# Nanobody variants against a barstar family protein

The starting design is a 124-residue nanobody modelled against a barstar family protein from Intrasporangiaceae, with its CDR loops resting on a largely helical surface. All structures here are predicted, and every binding outcome is computed from them rather than measured.

Target sequence: MTTVLGPDTEIAPLVRSLRADGRVDLVPAGIDKAETLARFGEALGFPDWYGLNYDAMFDCLLQHVHGVDGVVHLVWDGTAPLRAEHPDVYEMVLRILGDAEEEKPHLRVTVVDR

Starting nanobody: QVQLVESGGGLVQAGGSLRLSCAASERVQYADAVGWFRQAPGKEREFVAAIRISDGSTDYADSVKGRFTISRDNNKNTISLQMNSLKPEDTAVYYCAADFDSDDPTNVEYYKHWGQGTQVTVSS

Structure prediction before any mutation:
Amino acid sequence: MTTVLGPDTEIAPLVRSLRADGRVDLVPAGIDKAETLARFGEALGFPDWYGLNYDAMFDCLLQHVHGVDGVVHLVWDGTAPLRAEHPDVYEMVLRILGDAEEEKPHLRVTVVDR
Amino acid sequence: QVQLVESGGGLVQAGGSLRLSCAASERVQYADAVGWFRQAPGKEREFVAAIRISDGSTDYADSVKGRFTISRDNNKNTISLQMNSLKPEDTAVYYCAADFDSDDPTNVEYYKHWGQGTQVTVSS
């Protein structure tokens, strides 16, 4: 179940807290679809064949966490401008992240709406 | 992984109605858009209607605006085209297609995934 945190969230304490029981991957939000997809690829080291589309993001995200021992915390930070300007992009990425959590129970997604 | 299967084609009298359905695999939920295109004999495939997956917004060709309605079933991967006030000029093979690559849902060149097509014939 994806957790959404409010604009007063301090990232450093959050990341420190999450690292206590798992790996933390921090992904800054983009301002639009293209930048957001690029930020996921850059932050998570997606392979060269990553096609910078939603379907490819889902596949690459599942591959990223496949076989990892222990909890993987993915923090998607700074989403408020994206949600305001491109709510369709925000909602689609949120759905992809939620679907990935359902498929990979050791993946836990936190969204920081700031 | 991406599969699209059209159904609902057939023969109908001018002025009648027909509802086409496109059964889409779950991966279509990550598409930018699903569209309906049509191709009459000897003609190029032309845009009919599209729906954006993310927000449900729609686009229509001028020739069908006000007569055709594209919709998506909330609980299923089904994209439907309600065709009212049909004309002999609407006679064609209708294709369902998915676009994963662009923000322009009306341009056939961005659609890389296609169904097999279903024949619609409108008699006078």

Residues are numbered sequentially along each chain, not by an antibody scheme. In the binder's CDR1, R27 forms salt bridges with target D55 and D59 and a hydrogen bond to the target D55 backbone. Binder Y30 lies against target Y54, D55, F58 and I96 and hydrogen-bonds to D99. Binder Q29 hydrogen-bonds to target R95, and binder D32 pairs with target K33. In CDR2, S54 touches and hydrogen-bonds to target D88, with the binder's own D55 nearby. In CDR3, F100 rests on target D55.

## 1. S54V/D55F

The S54V/D55F variant, modelled in complex with the target, is seemingly a much stronger binder than the starting design. Binder position 54 gives up its hydrogen bond to target D88, but the valine still touches that residue and also reaches M92. At binder position 55, an aspartate close to the similarly charged D88 gives way to a ring lying across target P87, D88 and E91.

Relief of charge repulsion and added nonpolar contact probably both help, though their shares cannot be separated. Both changes are carried forward.

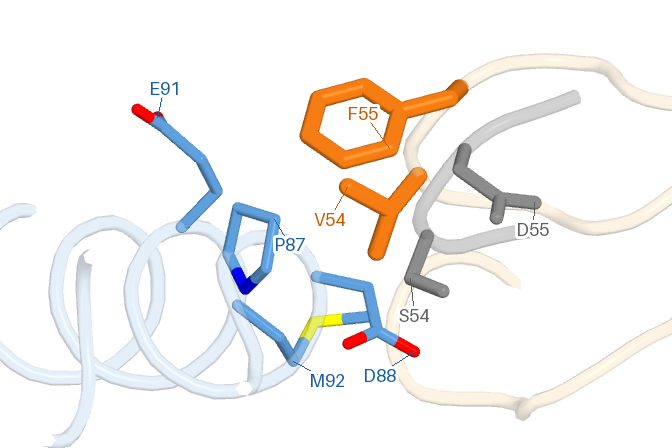
S54V/D55F beside target P87, D88, E91 and M92, with old side chains in gray, new ones in orange and target residues in blue. Here and below, any dashes link polar atoms that lie close in one sampled model; some don't hold up in repeat predictions, and the text doesn't count them.

## 2. R27K/Y30I

With R27K/Y30I, the predicted grip on the target loosens sharply compared with the best design so far. The model cannot place this binder reliably, so only the earlier contacts offer an explanation. Lysine keeps the charge of binder R27 but lacks the broad guanidinium group that engaged target D55 and D59. Isoleucine has neither the ring of binder Y30 nor a hydroxyl for target D99. Either loss could matter, and neither change is kept.

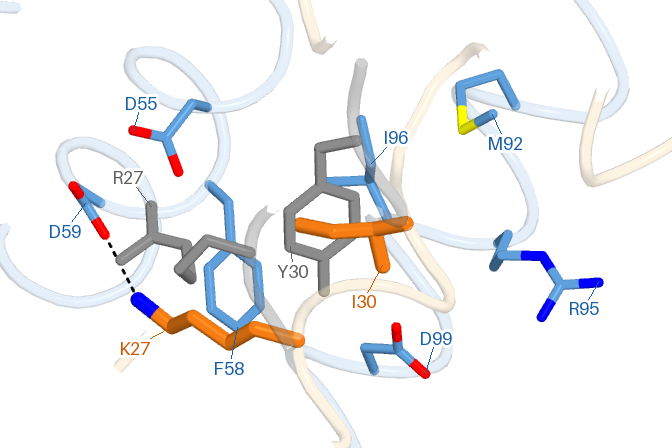
R27K/Y30I with target D55, F58, D59, M92, R95, I96 and D99.

## 3. R27N/D32E

Computationally, the binder carrying R27N/D32E compares very unfavorably with the best design so far. No dependable binding geometry emerges. The short, neutral asparagine cannot reproduce the salt bridges from binder R27 to target D55 and D59. Glutamate preserves the charge of binder D32, but its extra length may suit target K33 less well. The pair is dropped.

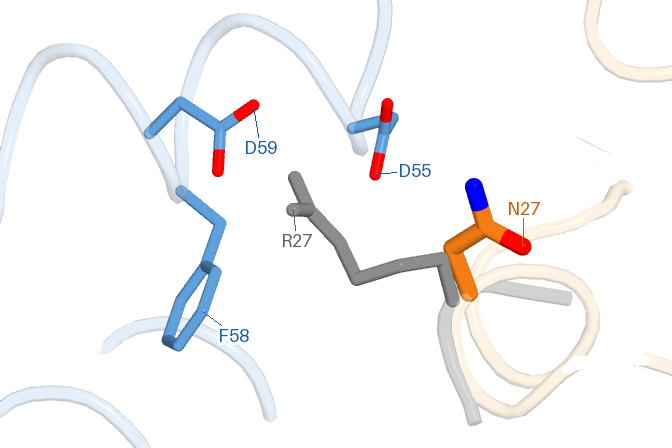
R27N shown against target D55, F58 and D59.

## 4. R27H/V54I

In terms of predicted binding, R27H/V54I is a large step backward from the best design so far. Binder H27 touches and hydrogen-bonds to target D55, but the salt bridges to D55 and D59 are gone. Binder I54 retains the valine's contacts with target D88 and M92 and adds E91. Elsewhere, binder K76 now comes near target R95, another positive residue.

The lost ion pairs are the likeliest cause, since histidine is shorter than arginine and mostly uncharged, though a cost from isoleucine cannot be excluded. Neither change is retained.

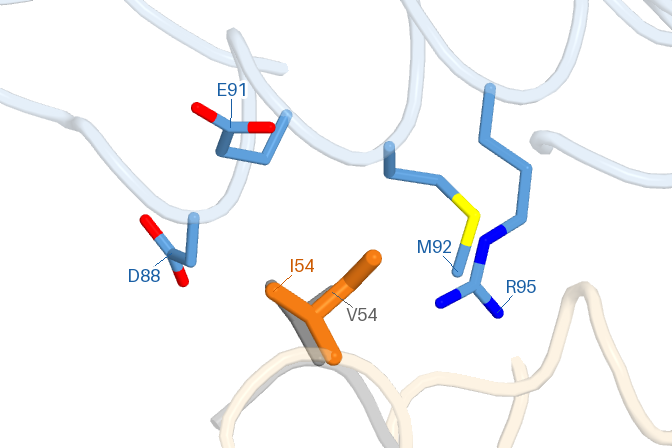
V54I among target D88, E91, M92 and R95.

## 5. I53A/F55Y

I53A/F55Y is expected to weaken binding greatly, and the variant's position on the target is uncertain. Binder I53 lay against target M92, a contact that alanine is probably too small to maintain. Tyrosine keeps the ring of binder F55 but adds a polar hydroxyl near target P87, D88 and E91. The result does not show which change is responsible, and both are set aside.

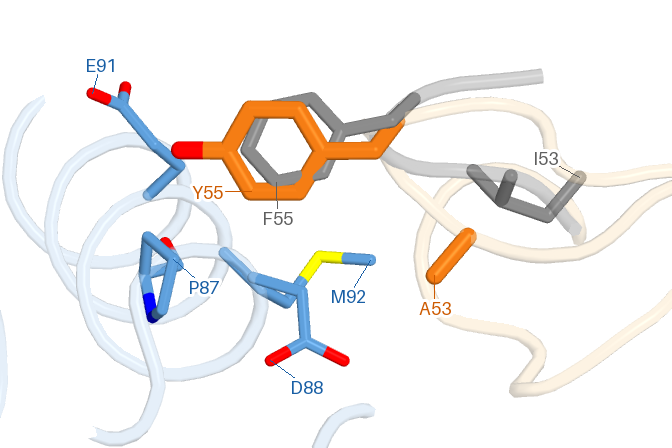
I53A/F55Y near target P87, D88, E91 and M92.

## 6. R27H/Y30W

In the model, R27H/Y30W appears to impair binding severely, with no trustworthy arrangement of the complex. Histidine again removes the dependable positive charge facing target D55 and D59. Tryptophan keeps binder position 30 aromatic, but it is bulkier and lacks the hydroxyl suited to target D99. Because the other R27H design also fares poorly, this one says little about tryptophan itself. The best design so far is unchanged.

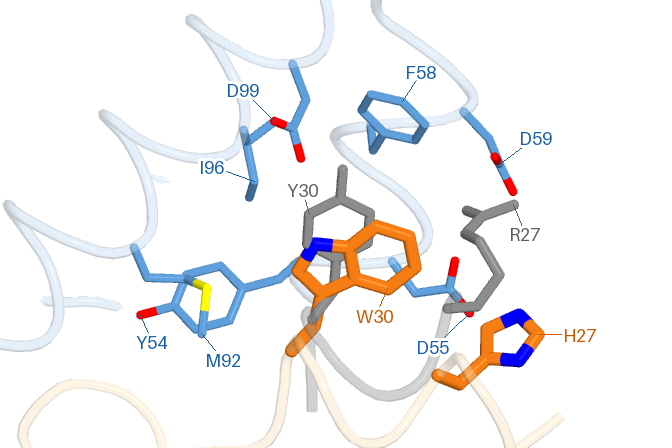
R27H/Y30W with target Y54, D55, F58, D59, M92, I96 and D99.

## 7. R27I/F55Y

Modelled with the target, the R27I/F55Y variant is seemingly a far weaker binder than the best design so far. Its docking is unresolved. Isoleucine at binder position 27 offers the acidic target D55 and D59 neither a charge nor a side-chain hydrogen bond. That could explain the result alone, so the effect of tyrosine at binder position 55 remains open. Both changes are discarded.

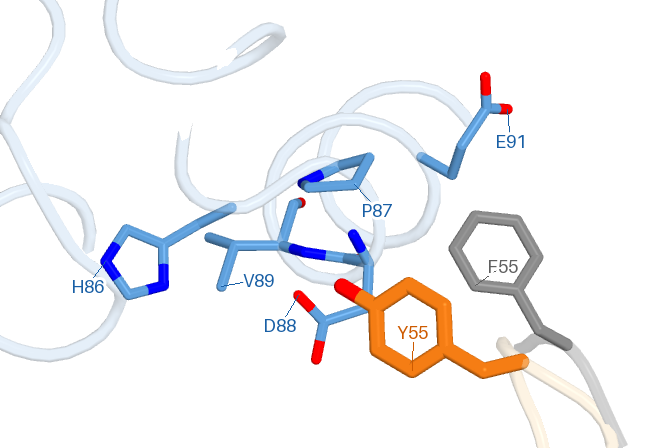
F55Y, with the variant laid onto the earlier design's pose, beside target H86, P87, D88, V89 and E91.

## 8. Y30L/I53N

The computed grip of the Y30L/I53N variant loosens markedly, and the model settles on no clear placement. Leucine is hydrophobic, but it cannot match the flat ring of binder Y30 against target Y54, F58 and I96 or hydrogen-bond to D99. Asparagine at binder position 53 puts a polar amide where isoleucine met target M92. Both changes plausibly erode the nonpolar middle of the interface, and neither goes forward.

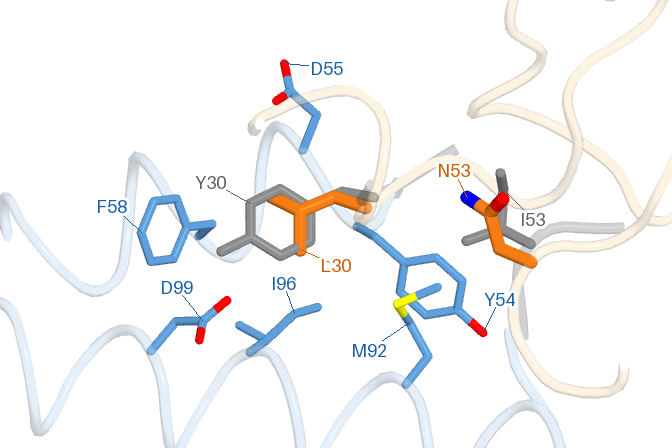
Y30L/I53N alongside target Y54, D55, F58, M92, I96 and D99.

## 9. V54A/F55S

The binder carrying V54A/F55S compares unfavorably with the best design so far in predicted binding. Binder A54 still meets target D88 and M92, as valine did. Binder S55, however, only grazes D88 and loses the ring's contacts with target P87 and E91. The decline therefore seems to come mainly from the missing phenylalanine, although the smaller alanine may contribute. V54 and F55 stay.

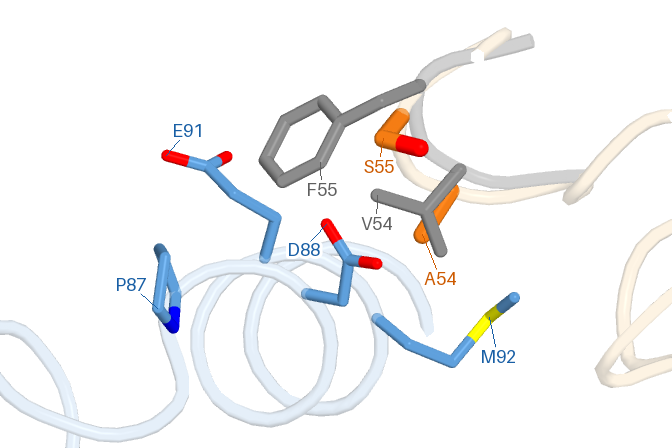
V54A/F55S facing target P87, D88, E91 and M92.

## 10. A33S/V54S

For modelled binding, A33S/V54S is a major setback relative to the best design so far. Binder position 33 makes no consistent contact with the target as either alanine or serine. Binder S54 touches target D88 but loses M92, and it does not recover the hydrogen bond seen in the starting design.

This fits a preference for a nonpolar side chain at binder position 54. The contacts alone do not explain so large a drop, and A33S may act indirectly through loop shape. The pair is not kept.

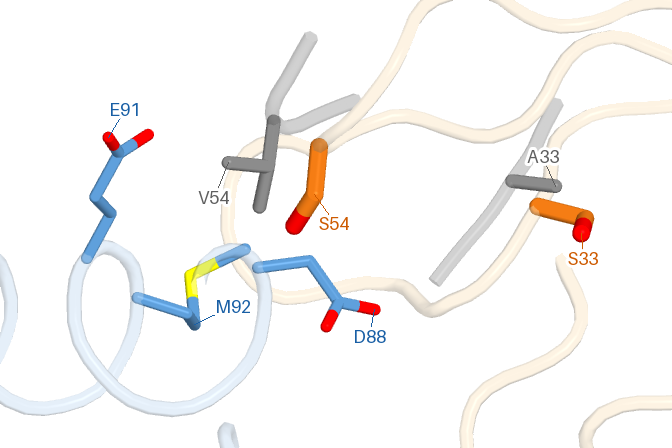
A33S/V54S with target D88, E91 and M92.

## 11. F55R/D101E

F55R/D101E is expected to weaken binding. Binder R55 gains a salt bridge with target D88 but gives up the ring's packing across P87, D88 and E91. Binder position 101 stays peripheral: aspartate brushed target K33 and N53, and glutamate brushes only K33.

An ion pair thus seems a poor trade for aromatic contact here, perhaps because water competes for exposed charges. Neither change is adopted.

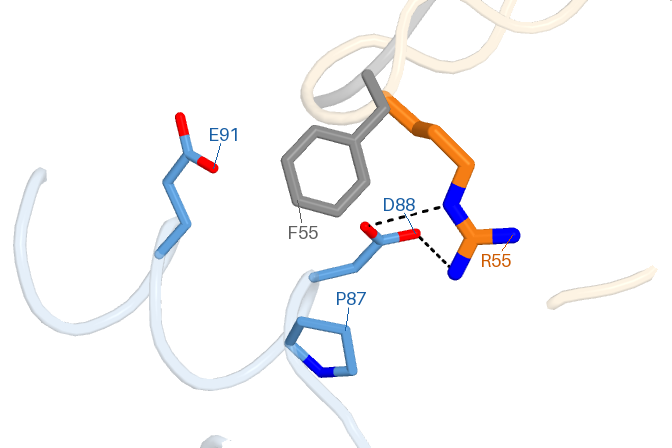
F55R next to target P87, D88 and E91.

## 12. Q29R/F100Y

Q29R/F100Y appears, in the prediction, to improve binding over the best design so far. In that design, binder Q29 only skims target M92, R95 and D99. Arginine forms a salt bridge with D99, lies along R95 and makes a backbone hydrogen bond with it. These gains seem to outweigh having the two positive groups close together.

Binder Y100 keeps the phenylalanine's contacts with target N53 and D55 and adds a backbone hydrogen bond with target K33. Binder Y30 also gains contact with target R95. Neither change can take sole credit, and both are carried forward with S54V/D55F.

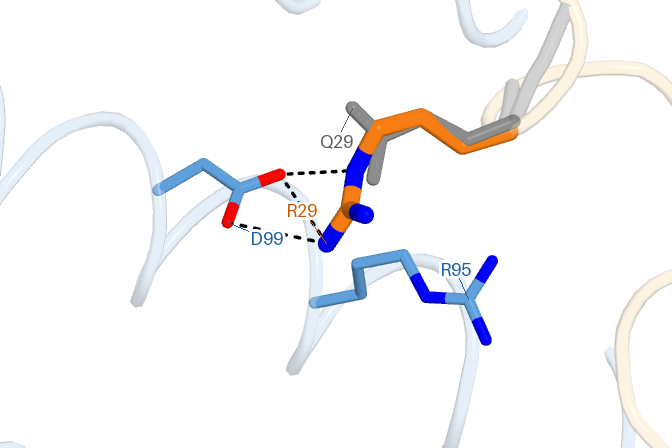
Q29R beside target R95 and D99.

## 13. R29K/Y100R

In the modelled complex, the R29K/Y100R variant is seemingly a weaker binder than the best design so far. Binder K29 keeps the salt bridge with target D99 and the backbone hydrogen bond with R95. It escapes the close approach of like charges but no longer lies along R95. Binder R100 retains the backbone bond with target K33 and exchanges ring contact with N53 and D55 for a salt bridge to D55.

Both positions lose packing, which the more favorable charges apparently do not offset. R29 and Y100 remain.

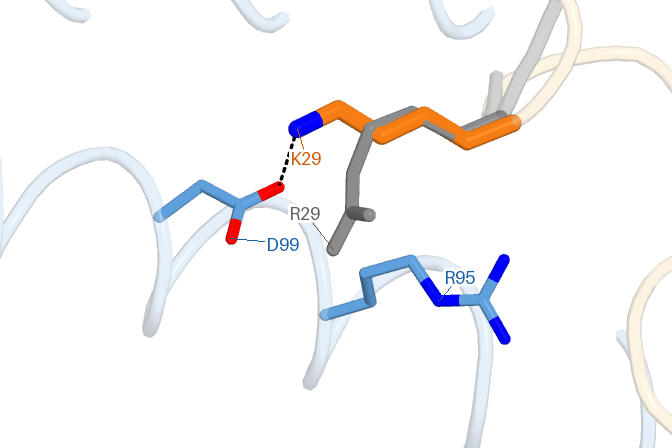
R29K with target R95 and D99.

## 14. R27N/Y100D

With R27N/Y100D, the predicted hold on the target loosens considerably. Binder N27 merely touches target D55, losing the arginine's salt bridges, its hydrogen bond and its contact with F58. Binder D100 keeps only the backbone hydrogen bond with target K33. Elsewhere, binder Y30 picks up target M92, and binder R29 no longer brings its charge close to target R95.

Those shifts do not appear to compensate for removing a positive charge and a ring from an acidic patch while adding a carboxylate. Both changes are dropped.

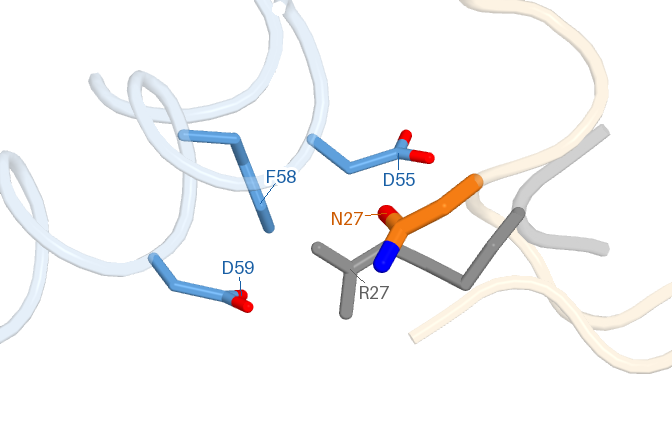
R27N opposite target D55, F58 and D59.

## 15. D32N/I53K

By computation, the binder carrying D32N/I53K fares far worse than the best design so far, and its orientation cannot be established. Binder D32 paired with target K33 and rested on Y54, and a neutral amide cannot form that salt bridge. Binder I53 made only light contact with target M92 and R95, but lysine there could bring a repelling charge toward R95. Either effect is plausible, and neither change is kept.

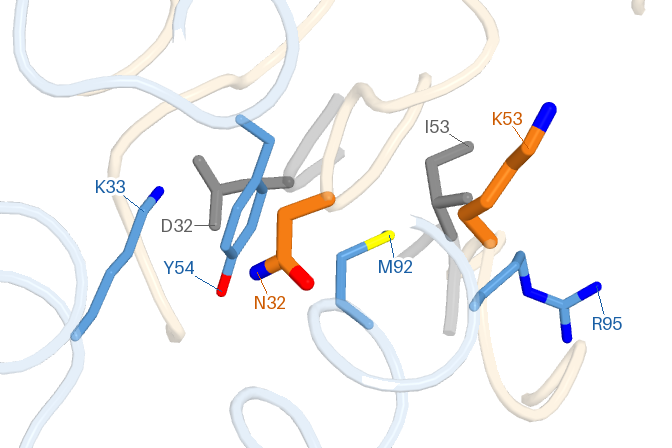
D32N/I53K among target K33, Y54, M92 and R95.

## 16. F55D/D101K

F55D/D101K is a large step down in predicted binding from the best design so far, and it yields no reliable complex. Aspartate at binder position 55 removes the ring from target P87, D88 and E91 and restores a negative charge beside that acidic patch. Lysine at binder position 101 places a positive charge where aspartate lightly touched target K33 and N53. Repulsion at both sites is a reasonable inference, and the pair is not retained.

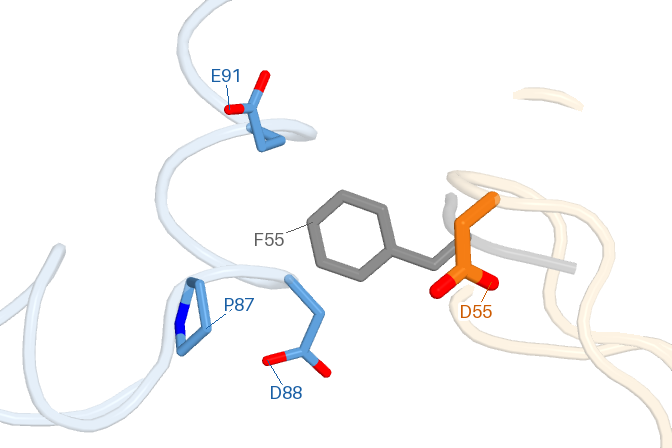
F55D near target P87, D88 and E91.

## The best design and what the target favors

The best design overall is design 12, which carries Q29R/S54V/D55F/F100Y. It is predicted to bind far better than the starting nanobody, and its interface is modelled with confidence.

Final nanobody: QVQLVESGGGLVQAGGSLRLSCAASERVRYADAVGWFRQAPGKEREFVAAIRIVFGSTDYADSVKGRFTISRDNNKNTISLQMNSLKPEDTAVYYCAADYDSDDPTNVEYYKHWGQGTQVTVSS

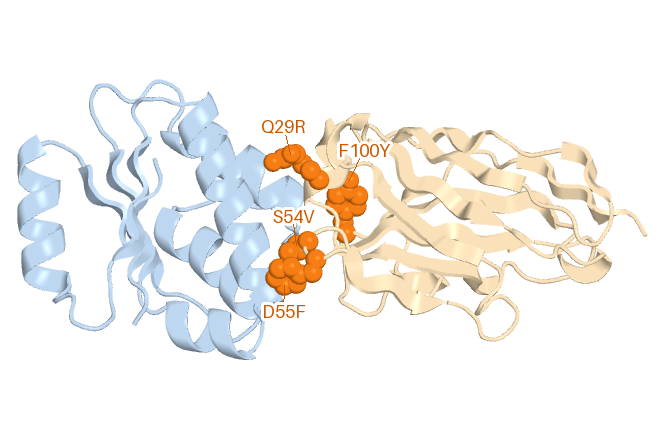
The whole final complex, with the target in pale blue, the binder in pale orange and side chains that differ from the start as orange spheres.

The predictions favor a CDR1 that combines matched charges with a central aromatic residue. Binder R27 engages target D55, D59 and F58, and every design replacing it fares far worse, though always alongside a second change. Binder Y30 spans target Y54, D55, F58, R95 and I96 while hydrogen-bonding to D99, and designs with isoleucine, leucine or tryptophan there also fare poorly. Around it, the models favor R29 for target R95 and D99, and D32 for target K33 and Y54.

In CDR2, they favor nonpolar side chains despite the nearby acids: valine at position 54 against target D88, E91 and M92, and phenylalanine at position 55 across P87, D88 and E91. No design replacing the neighboring binder I53 does well. In CDR3, they favor an aromatic residue at position 100, here tyrosine, over target N53 and D55.

The predictions argue against shortening or neutralizing binder R27, placing aspartate at binder positions 55 or 100, and trading either of those rings for a salt bridge. Like charges are not always prohibitive, since binder R29 and framework R72 both sit near target R95 in the best design. Because all changes come in pairs, these preferences are inferred from recurring patterns, and whether any design really binds is unknown.